Q: The target is a ferritin/DPS domain-containing protein from Alphaproteobacteria: MKNAAINGLSQCLAETYTLYLNTQKCHWNVEGPDFPALHLMFEKQYEILADYADVLAERIRGLGAYAPGSFKEFEDLSNVPQVEELGIPSEKMIKILLSGYDILIDSMQKTMKVAEKMTDVGTADILLGQIEQHQKTIWMLKSTLKDPT

The starting antibody Fv is: VH: EVQLVESGGGLVQPGGSLRLSCVASGLTLSDYTMSWVRQAPGKGLEWVSAIRGKGGRTYYSDSVKGRFTISRDSSMNTLYLQMDSLRVEDTAVYFCAREGDDDDDDSDDYSVYFEYWGQGTLVTVSS VL: QSVVTQPPSVSAAPGQKVTISCSGGSFNIKYFDVSWYQQLPGTAPKLLIYDNNKRPSGIPDRFSGSKSGTSATLDITGLQTGDEADYYCGTDEPNSYGIVFGGGTKLTVL

Predicted starting complex, target first:
């Protein structure tokens, strides 16, 4: 149970960091008529992800475990796929990021269930707050798409 | 009337090279994203490569990356697929396909579907 | 994740309805548009449905598509013997440029 919560938090950290790097790559490489808006939006979004990674890592430390913190560890733990190519159309970038947020939220919801069973209110509260912000981010990304369906 | 006609298929040994051509009529290739899609005998469809209309940016599936090169010649209205270092698993019918027009925007719209298909050309890679 | 699954076969009598499913992981199909293709024996694929539910000109309305969550369906009503074919769904690769096709569904009209 305690190891399951730490393992879940470590997966959430890896996925948060992968999504951070993906969003930052999109920020650097986005092209087209929507560049000014997307460049700024992606920057704000990866700044949130960076802050959230720190919160997750420190919670792992607070539970008495070491936090993962290398590219190899994050690659091994994350179910969020890395952005593979340069020059991806901006609409595709947004869809890729949306998919990544869904994976992260699923991991967070599973980890929150484990924390609740352990009466770990601190971990559950952190994850709930991050899920709510990520749902807001999903709304903003969806609102940017021309044809989300 | 849009027509896509592939040619250049044939029998080749593993490690060999082959160049496929797709001659288009009824459309200007450089206005559209063009793809190669292949189908191994008795198997399903597999996307291989694409070249975007504007800018000519190219994309490859992982299975062919580094071995295949997509290109076009706008004066001949012809799409090419240069296939190097061929393997037995590259044996397939190769189709030339045009991505659909995402209504009225050609820059940042992304909806990958294939509105027009050629009839295919068979590539057999065998000792 | 980049798995797109179709049933390997479906069948029904002439005049009946069939439904062909196309499903993937949560990120493959939920946010990406689905297209459907008919491949008659010995021919090239033909587009039936694009953008989840739109028909190109010349495709009869007895072919319809829909998408809900991580699943998409092609419905074919008023089945005809000429509808015997392989049917493929296609959707975007989740993290790179490209399309991923389902494994195909063989429709038999009995």
């Amino acid at each position: 149970m305690k190891n399951a919560a730490i393992n879940g938090l470590s997966q959430c950290l890896a996925e948060t960091y992968t999504l951070y790097l993906n969003t930052q790559k999109c920020h650097w490489n986005v092209e087209g008529p929507d560049f000014p808006a997307l460049h700024l939006m992606f920057e704000k979004q990866y700044e949130i992800l960076a802050d959230y990674a720190d919160v997750l890592a420190e919670r792992i430390r607070g539970l008495g475990a070491y936090a993962p913190g290398s590219f190899k560890e994050f690659e091994d733990l994350s179910n969020v796929p890395q952005v593979e190519e340069l020059g991806i159309p901006s609409e595709k970038m947004i869809k890729i990021l949306l998919s990544g947020y869904d994976i992260l939220i699923d991991s967070m919801q599973k980890t929150m269930k484990v924390a609740e069973k352990m009466t770990d209110v601190g971990t559950a509260d952190i994850l709930l707050g991050q899920i709510e912000q990520h749902q807001k981010t999903i709304w903003m990304l969806k609102s940017t798409l021309k044809d989300p369906t | 009337e849009v027509q896509l006609v592939e040619s250049g298929g044939g029998l080749v040994q593993p490690g060999g090279s082959l160049r496929l051509s797709c001659v288009a009529s009824g459309l200007t290739l450089s206005d559209y994203t063009m793809s190669w899609v292949r189908q191994a005998p008795g198997k399903g469809l597999e996307w291989v490569s694409a070249i975007r209309g504007k800018g000519g940016r190219t994309y490859y599936s992982d299975s062919v990356k580094g071995r295949f090169t997509i290109s076009r010649d706008s004066s001949m209205n012809t799409l090419y697929l240069q296939m190097d270092s061929l393997r037995v698993e590259d044996t397939a019918v190769y189709f030339c396909a045009r991505e659909g027009d995402d209504d009225d925007d050609d820059s940042d719209d992304y909806s990958v579907y294939f509105e027009y298909w050629g009839q295919g050309t068979l590539v057999t890679v065998s000792s | 994740q980049s798995v797109v699954t179709q049933p390997p076969s479906v069948s029904a009598a002439p005049g009946q309805k069939v439904t062909i499913s196309c499903s993937g992981g949560s990120f493959n199909i939920k946010y990406f548009d689905v297209s459907w293709y008919q491949q008659l024996p010995g021919t090239a694929p033909k587009l039936l449905i694009y953008d989840n539910n739109k028909r190109p000109s010349g495709i009869p309305d007895r072919f319809s598509g829909s998408k809900s969550g991580t699943s998409a369906t092609l419905d074919i009503t008023g089945l005809q013997t000429g509808d015997e074919a392989d049917y493929y769904c296609g959707t975007d690769e989740p993290n790179s440029y490209g399309i991923v096709f389902g494994g195909g569904t063989k429709l038999t009209v009995l």

A: Every contact and outcome here reflects how a structure prediction sees the interface, rather than a laboratory measurement.

Q: Numbering each chain sequentially, with H: for heavy, L: for light and no prefix for the target, what does L:F27H/L:N28D/L:F32L do? L:F27 rests on I103, L:N28 grazes S99, and L:F32 lies against K92 and K95.

A: The predicted effect is neutral, so the start remains the baseline. L:H27 and L:L32 lack steady contacts, and L:D28 sits near the similarly charged D102. The contacts don't explain this tolerance.

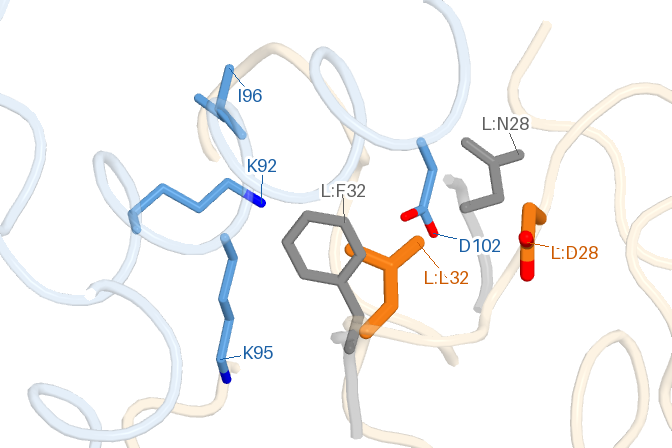
L:F32L and L:N28D near K92, K95 and D102, with old side chains gray, new ones orange and target residues blue. The close-ups each come from a single predicted structure, whose polar contacts are dashed; the text follows the consensus of the predictions, so the two can differ.

Q: And L:N95R/L:S96V/L:Y97G? The old residues touch P81, E85 and P89 respectively, and their backbones hydrogen-bond to E84, K92 and E85.

A: This mutant is favored by the calculation and becomes the baseline. The pose shifts: L:R95 bonds backbone to backbone with E84 and E85 and forms a salt bridge with E84, while H:R52 pairs with E85. Matching this acidic loop with arginines plausibly helps, though no mutation is isolated.

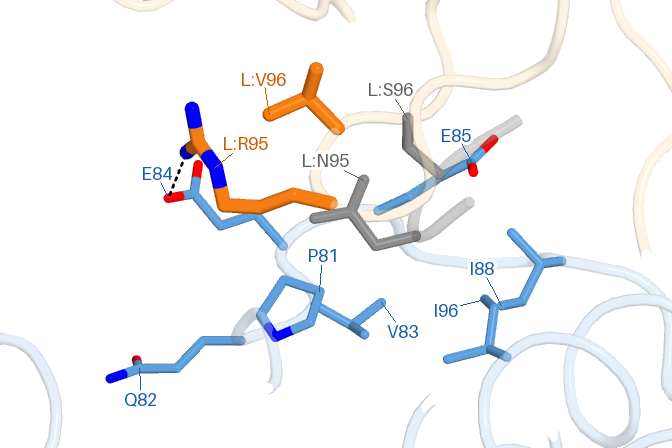
L:N95R and L:S96V beside P81, E84 and E85.

Q: What about H:Y110F/L:N28I? H:Y110 lies against P89 and K92; L:N28 has no stable contact.

A: The predicted effect is positive, and both are carried forward. H:F110 also reaches E91 and K95. L:I28 stays off the target, but neighboring L:F27 gains D102 and D106. Broader packing may be the reason, through either mutation.

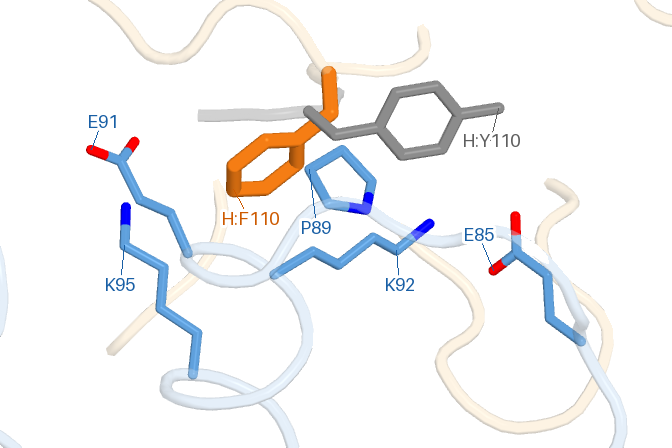
H:Y110F among P89, E91, K92 and K95.

Q: How does H:F110S/L:R95N/L:V96F fare? Besides that ring, it replaces an arginine paired with E75 and E84 and a valine touching E84.

A: It is disfavored by the calculation. H:S110 only brushes K95, L:N95 keeps the backbone bonds without the salt bridges, and L:F96 still meets E84. Lost packing and lost charge pairing could both matter.

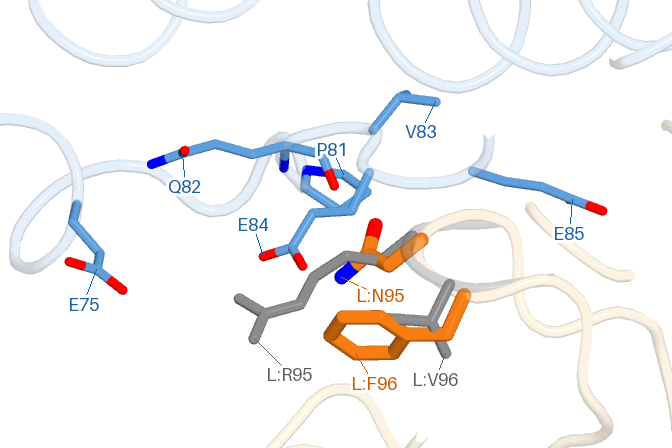
L:R95N and L:V96F near E75, E84 and E85.

Q: Consider L:Y31R/L:R95F/L:G97N. L:Y31 covers K95, L98 and S99 and hydrogen-bonds to D102, L:R95 holds the acidic loop, and L:G97 skims E85 and K92.

A: The predicted effect is strongly negative. No reliable pose emerges, so disruption of the helix and loop contacts is only a guess.

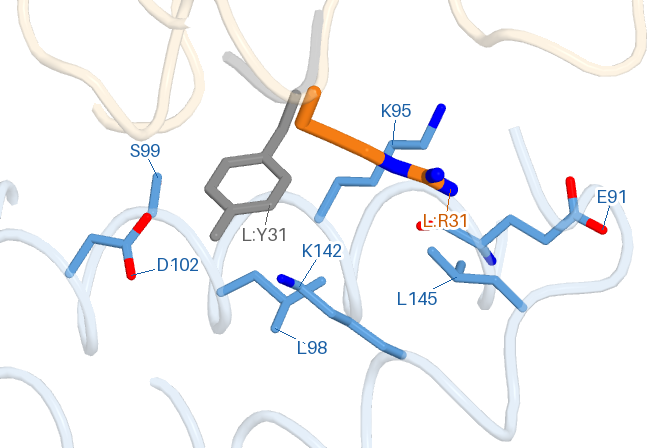
L:Y31R overlaid on the baseline pose, near L98, D102 and K142.

Q: What does L:F32L do alone? The ring now touches K92, K95 and I96.

A: It is heavily disfavored by the calculation. Leucine retains only K95, suggesting that it cannot span this patch. The same mutation is tolerated within the first mutant, so its cost apparently depends on the pose or the surrounding sequence.

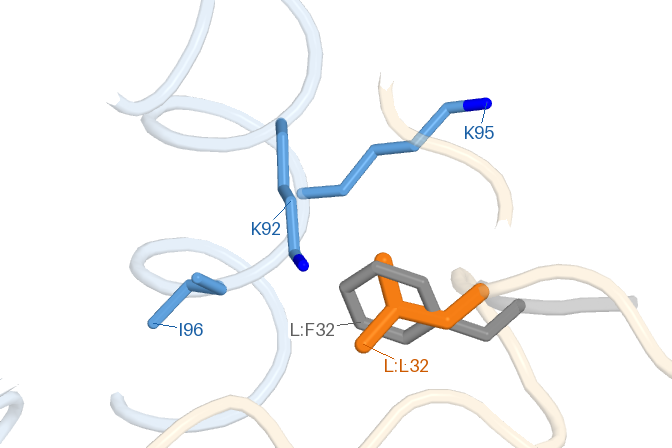
L:F32L against K92, K95 and I96.

Q: And L:Y31F, at the tyrosine that hydrogen-bonds to D102?

A: Here the predicted effect is large and negative. Phenylalanine still covers K95, L98, S99 and D102, but the bond to D102 disappears, as does a backbone bond to K95. The hydroxyl therefore seems important beyond the ring's packing.

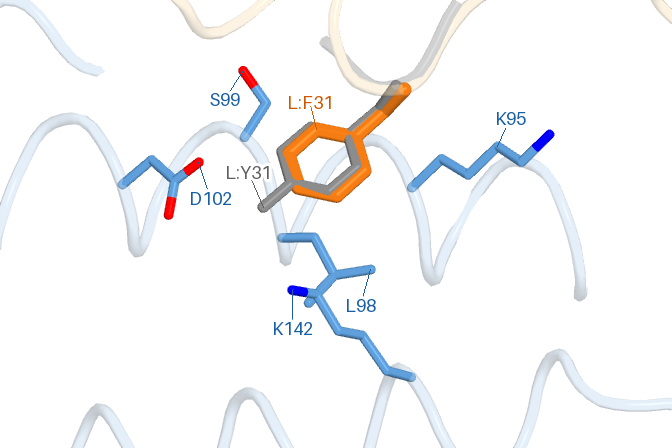
L:Y31F beside K95, L98, S99 and D102.

Q: L:Y31Q/L:F32T/L:R95D changes both rings beside K95 and the arginine paired with E75 and E84. What follows?

A: The mutant is strongly disfavored by the calculation and cannot be placed with confidence. Losing the rings and bringing aspartate toward an acidic loop are both plausible causes.

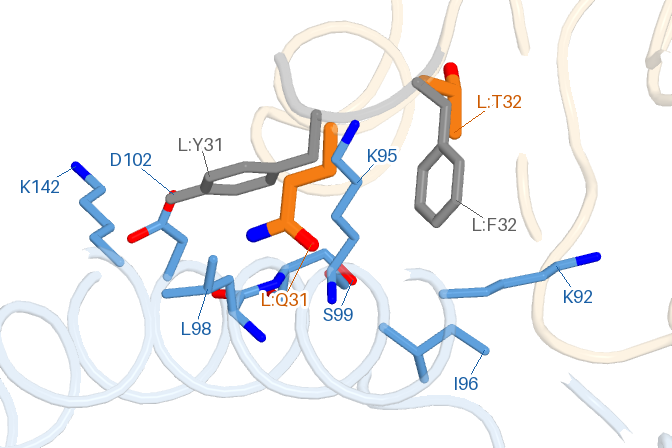
L:Y31Q and L:F32T overlaid on the baseline pose, near K95, I96 and D102.

Q: H:D108 lies near the similarly charged E91. What about H:D108Q?

A: The calculation is indifferent, and the baseline stays. Glutamine just grazes E91, so any repulsion it relieves is probably minor.

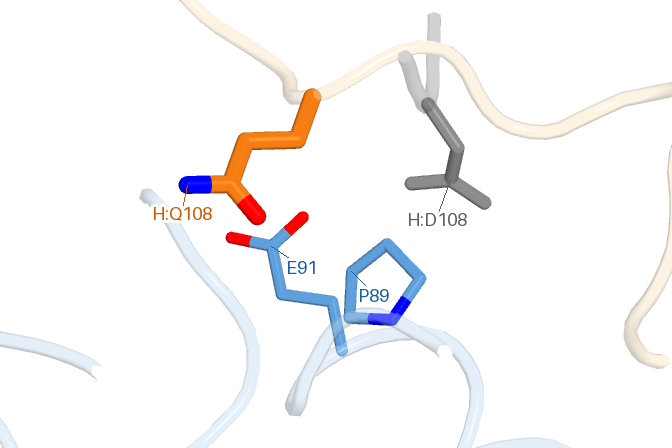
H:D108Q near P89 and E91, with the old binder overlaid on the new pose.

Q: And H:R57Y, where the arginine rests on L86?

A: Its predicted effect is positive, making this the baseline. Tyrosine keeps that packing and hydrogen-bonds to the L86 backbone, while H:Y59 gives up its own bond there. A rigid ring with a polar tip may suit this loop better than a flexible arginine.

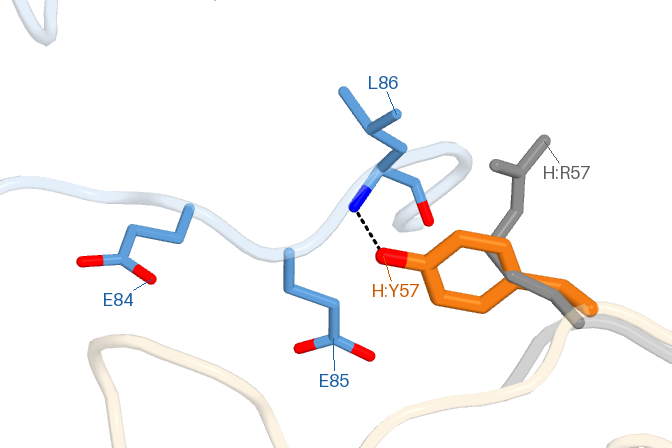
H:R57Y beside E84, E85 and L86.

Q: Take H:R52N/L:F32W. H:R52 pairs with E85 and bonds to the backbone of L86 and G87; L:F32 covers K92, K95 and I96.

A: The pair is sharply disfavored by the calculation, with no dependable pose. Asparagine may be too short for the loop, or tryptophan too bulky for the helix.

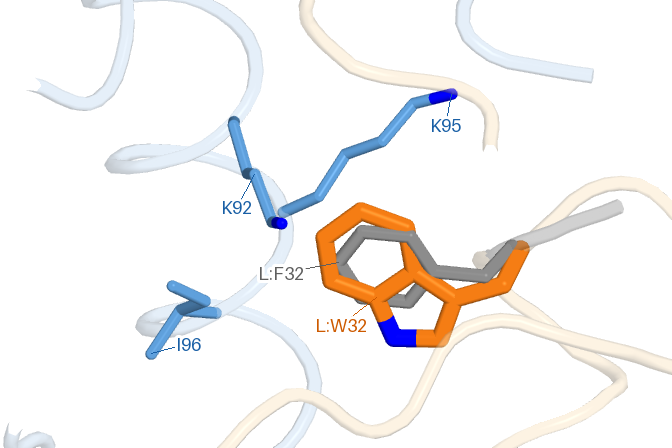
L:F32W with K92, K95 and I96.

Q: L:S26 touches I103. How does L:S26D compare?

A: The predicted effect is negligible, and it is not kept. Aspartate touches I103 too, apparently serving equally well.

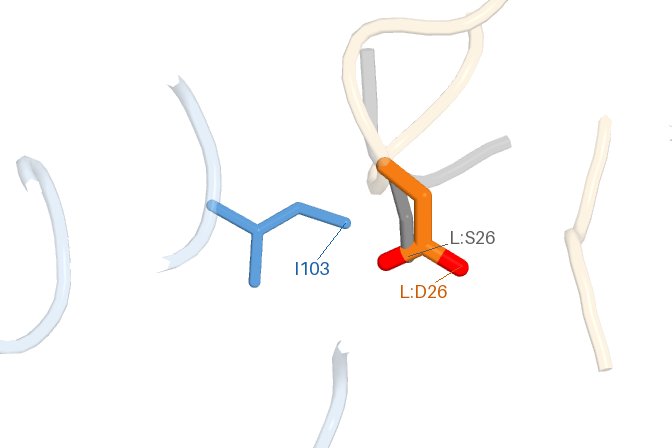
L:S26D next to I103.

Q: What of H:R52I/L:F27G/L:V96P? H:R52 holds E85 through G87, L:F27 spans S99, D102, I103 and D106, and L:V96 meets E84.

A: A strongly negative effect is predicted, and the placement is uncertain. Isoleucine cannot form a salt bridge, glycine has no side chain to pack, and proline restricts the backbone; any could contribute.

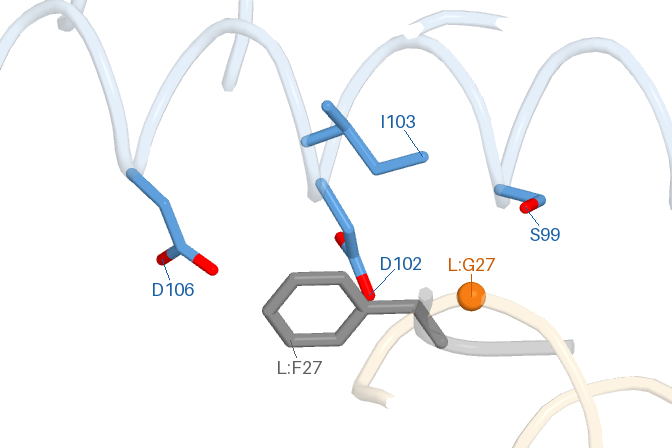
L:F27G near S99, D102, I103 and D106.

Q: And H:R52H/H:F110W/L:F32R, replacing the partner of E85 and both phenylalanines on K92 and K95?

A: This is greatly disfavored by the calculation. Without a trustworthy pose, I can only suspect the lost salt bridge, crowding by tryptophan, or repulsion between arginine and the lysines.

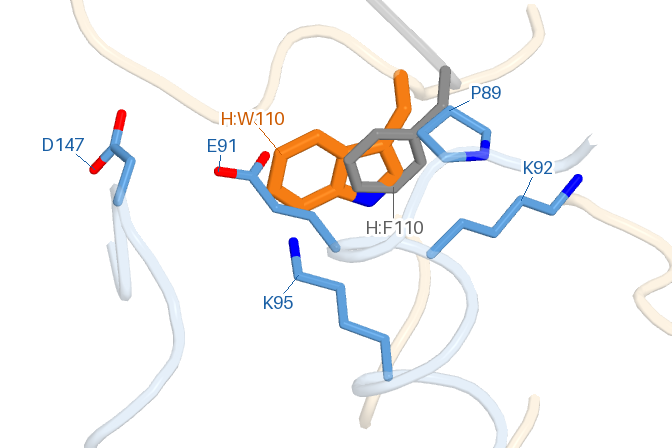
H:F110W overlaid on the baseline pose, near P89, K92 and K95.

Q: H:S107 lightly touches E91. What does H:S107G do?

A: The prediction is essentially unchanged, and the baseline stands. Glycine makes no lasting contact, suggesting that the serine contributes little.

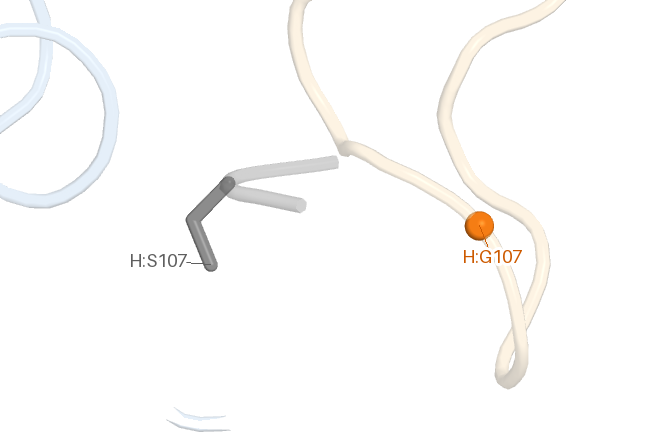
H:S107G, with the old binder overlaid on the new pose and no target residue close enough to draw.

Q: How about L:Y31H? The tyrosine lies on K95, L98, S99 and D102, hydrogen-bonding to the last.

A: The predicted effect is negative. Histidine keeps the D102 bond but packs against only L98 and S99. The penalty is milder than for phenylalanine on the earlier baseline, suggesting that both the bond and the ring's reach count.

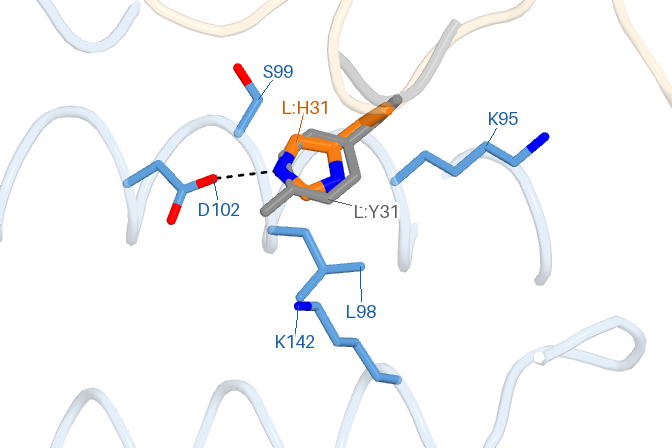
L:Y31H beside K95, L98, S99 and D102.

Q: And L:Y31R/L:F32L/L:V96T? The old residues bond to D102, cover K92, K95 and I96, and touch E84, respectively.

A: It is strongly disfavored by the calculation. L:R31 forms a salt bridge with D102 but approaches the positive K142, L:L32 keeps only K95, and L:T96 grazes E85. Repulsion and thinner packing probably outweigh the new pairing.

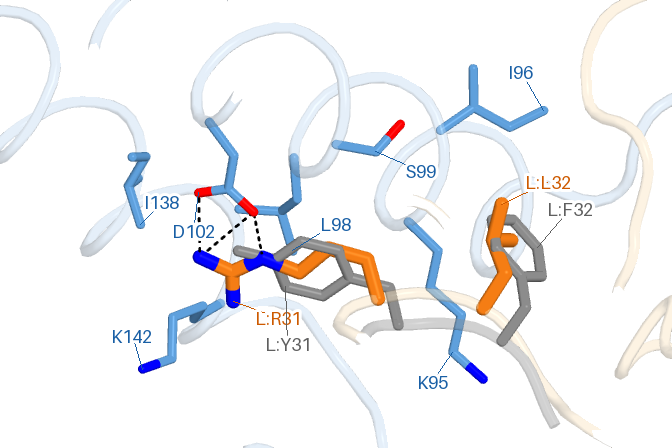
L:Y31R and L:F32L near K95, D102 and K142.

Q: Which design is best overall?

A: The one carrying H:R57Y/H:Y110F/L:N28I/L:N95R/L:S96V/L:Y97G, which has a confidently predicted interface and is strongly favored over the start: VH: EVQLVESGGGLVQPGGSLRLSCVASGLTLSDYTMSWVRQAPGKGLEWVSAIRGKGGYTYYSDSVKGRFTISRDSSMNTLYLQMDSLRVEDTAVYFCAREGDDDDDDSDDFSVYFEYWGQGTLVTVSS VL: QSVVTQPPSVSAAPGQKVTISCSGGSFIIKYFDVSWYQQLPGTAPKLLIYDNNKRPSGIPDRFSGSKSGTSATLDITGLQTGDEADYYCGTDEPRVGGIVFGGGTKLTVL

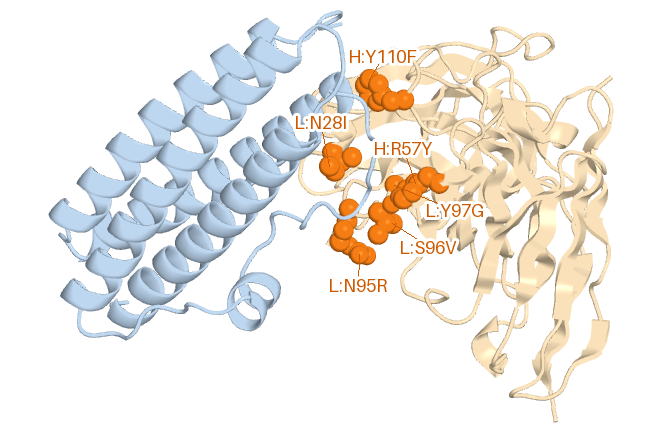
The final complex, with the target pale blue, the binder pale orange and side chains that differ from the start as orange spheres.

Q: What does this target want from a binder?

A: Along the helix from K92 to D106, the predictions favor aromatic rings. The clearest cases are L:Y31, which both packs and hydrogen-bonds to D102, and L:F32, lying across K92, K95 and I96. L:F27 and H:F110 extend that surface, though neither is varied alone.

On the loop from E84 to G87, they favor H:Y57 against L86 and, judging from combined mutants, the arginines L:R95 and H:R52 facing E84 and E85.

H:S107, H:D108 and L:S26 tolerate the mutations tried. The predictions argue against removing the hydroxyl of L:Y31, shrinking L:F32 in this pose, or giving up the positive charges that face the acidic loop.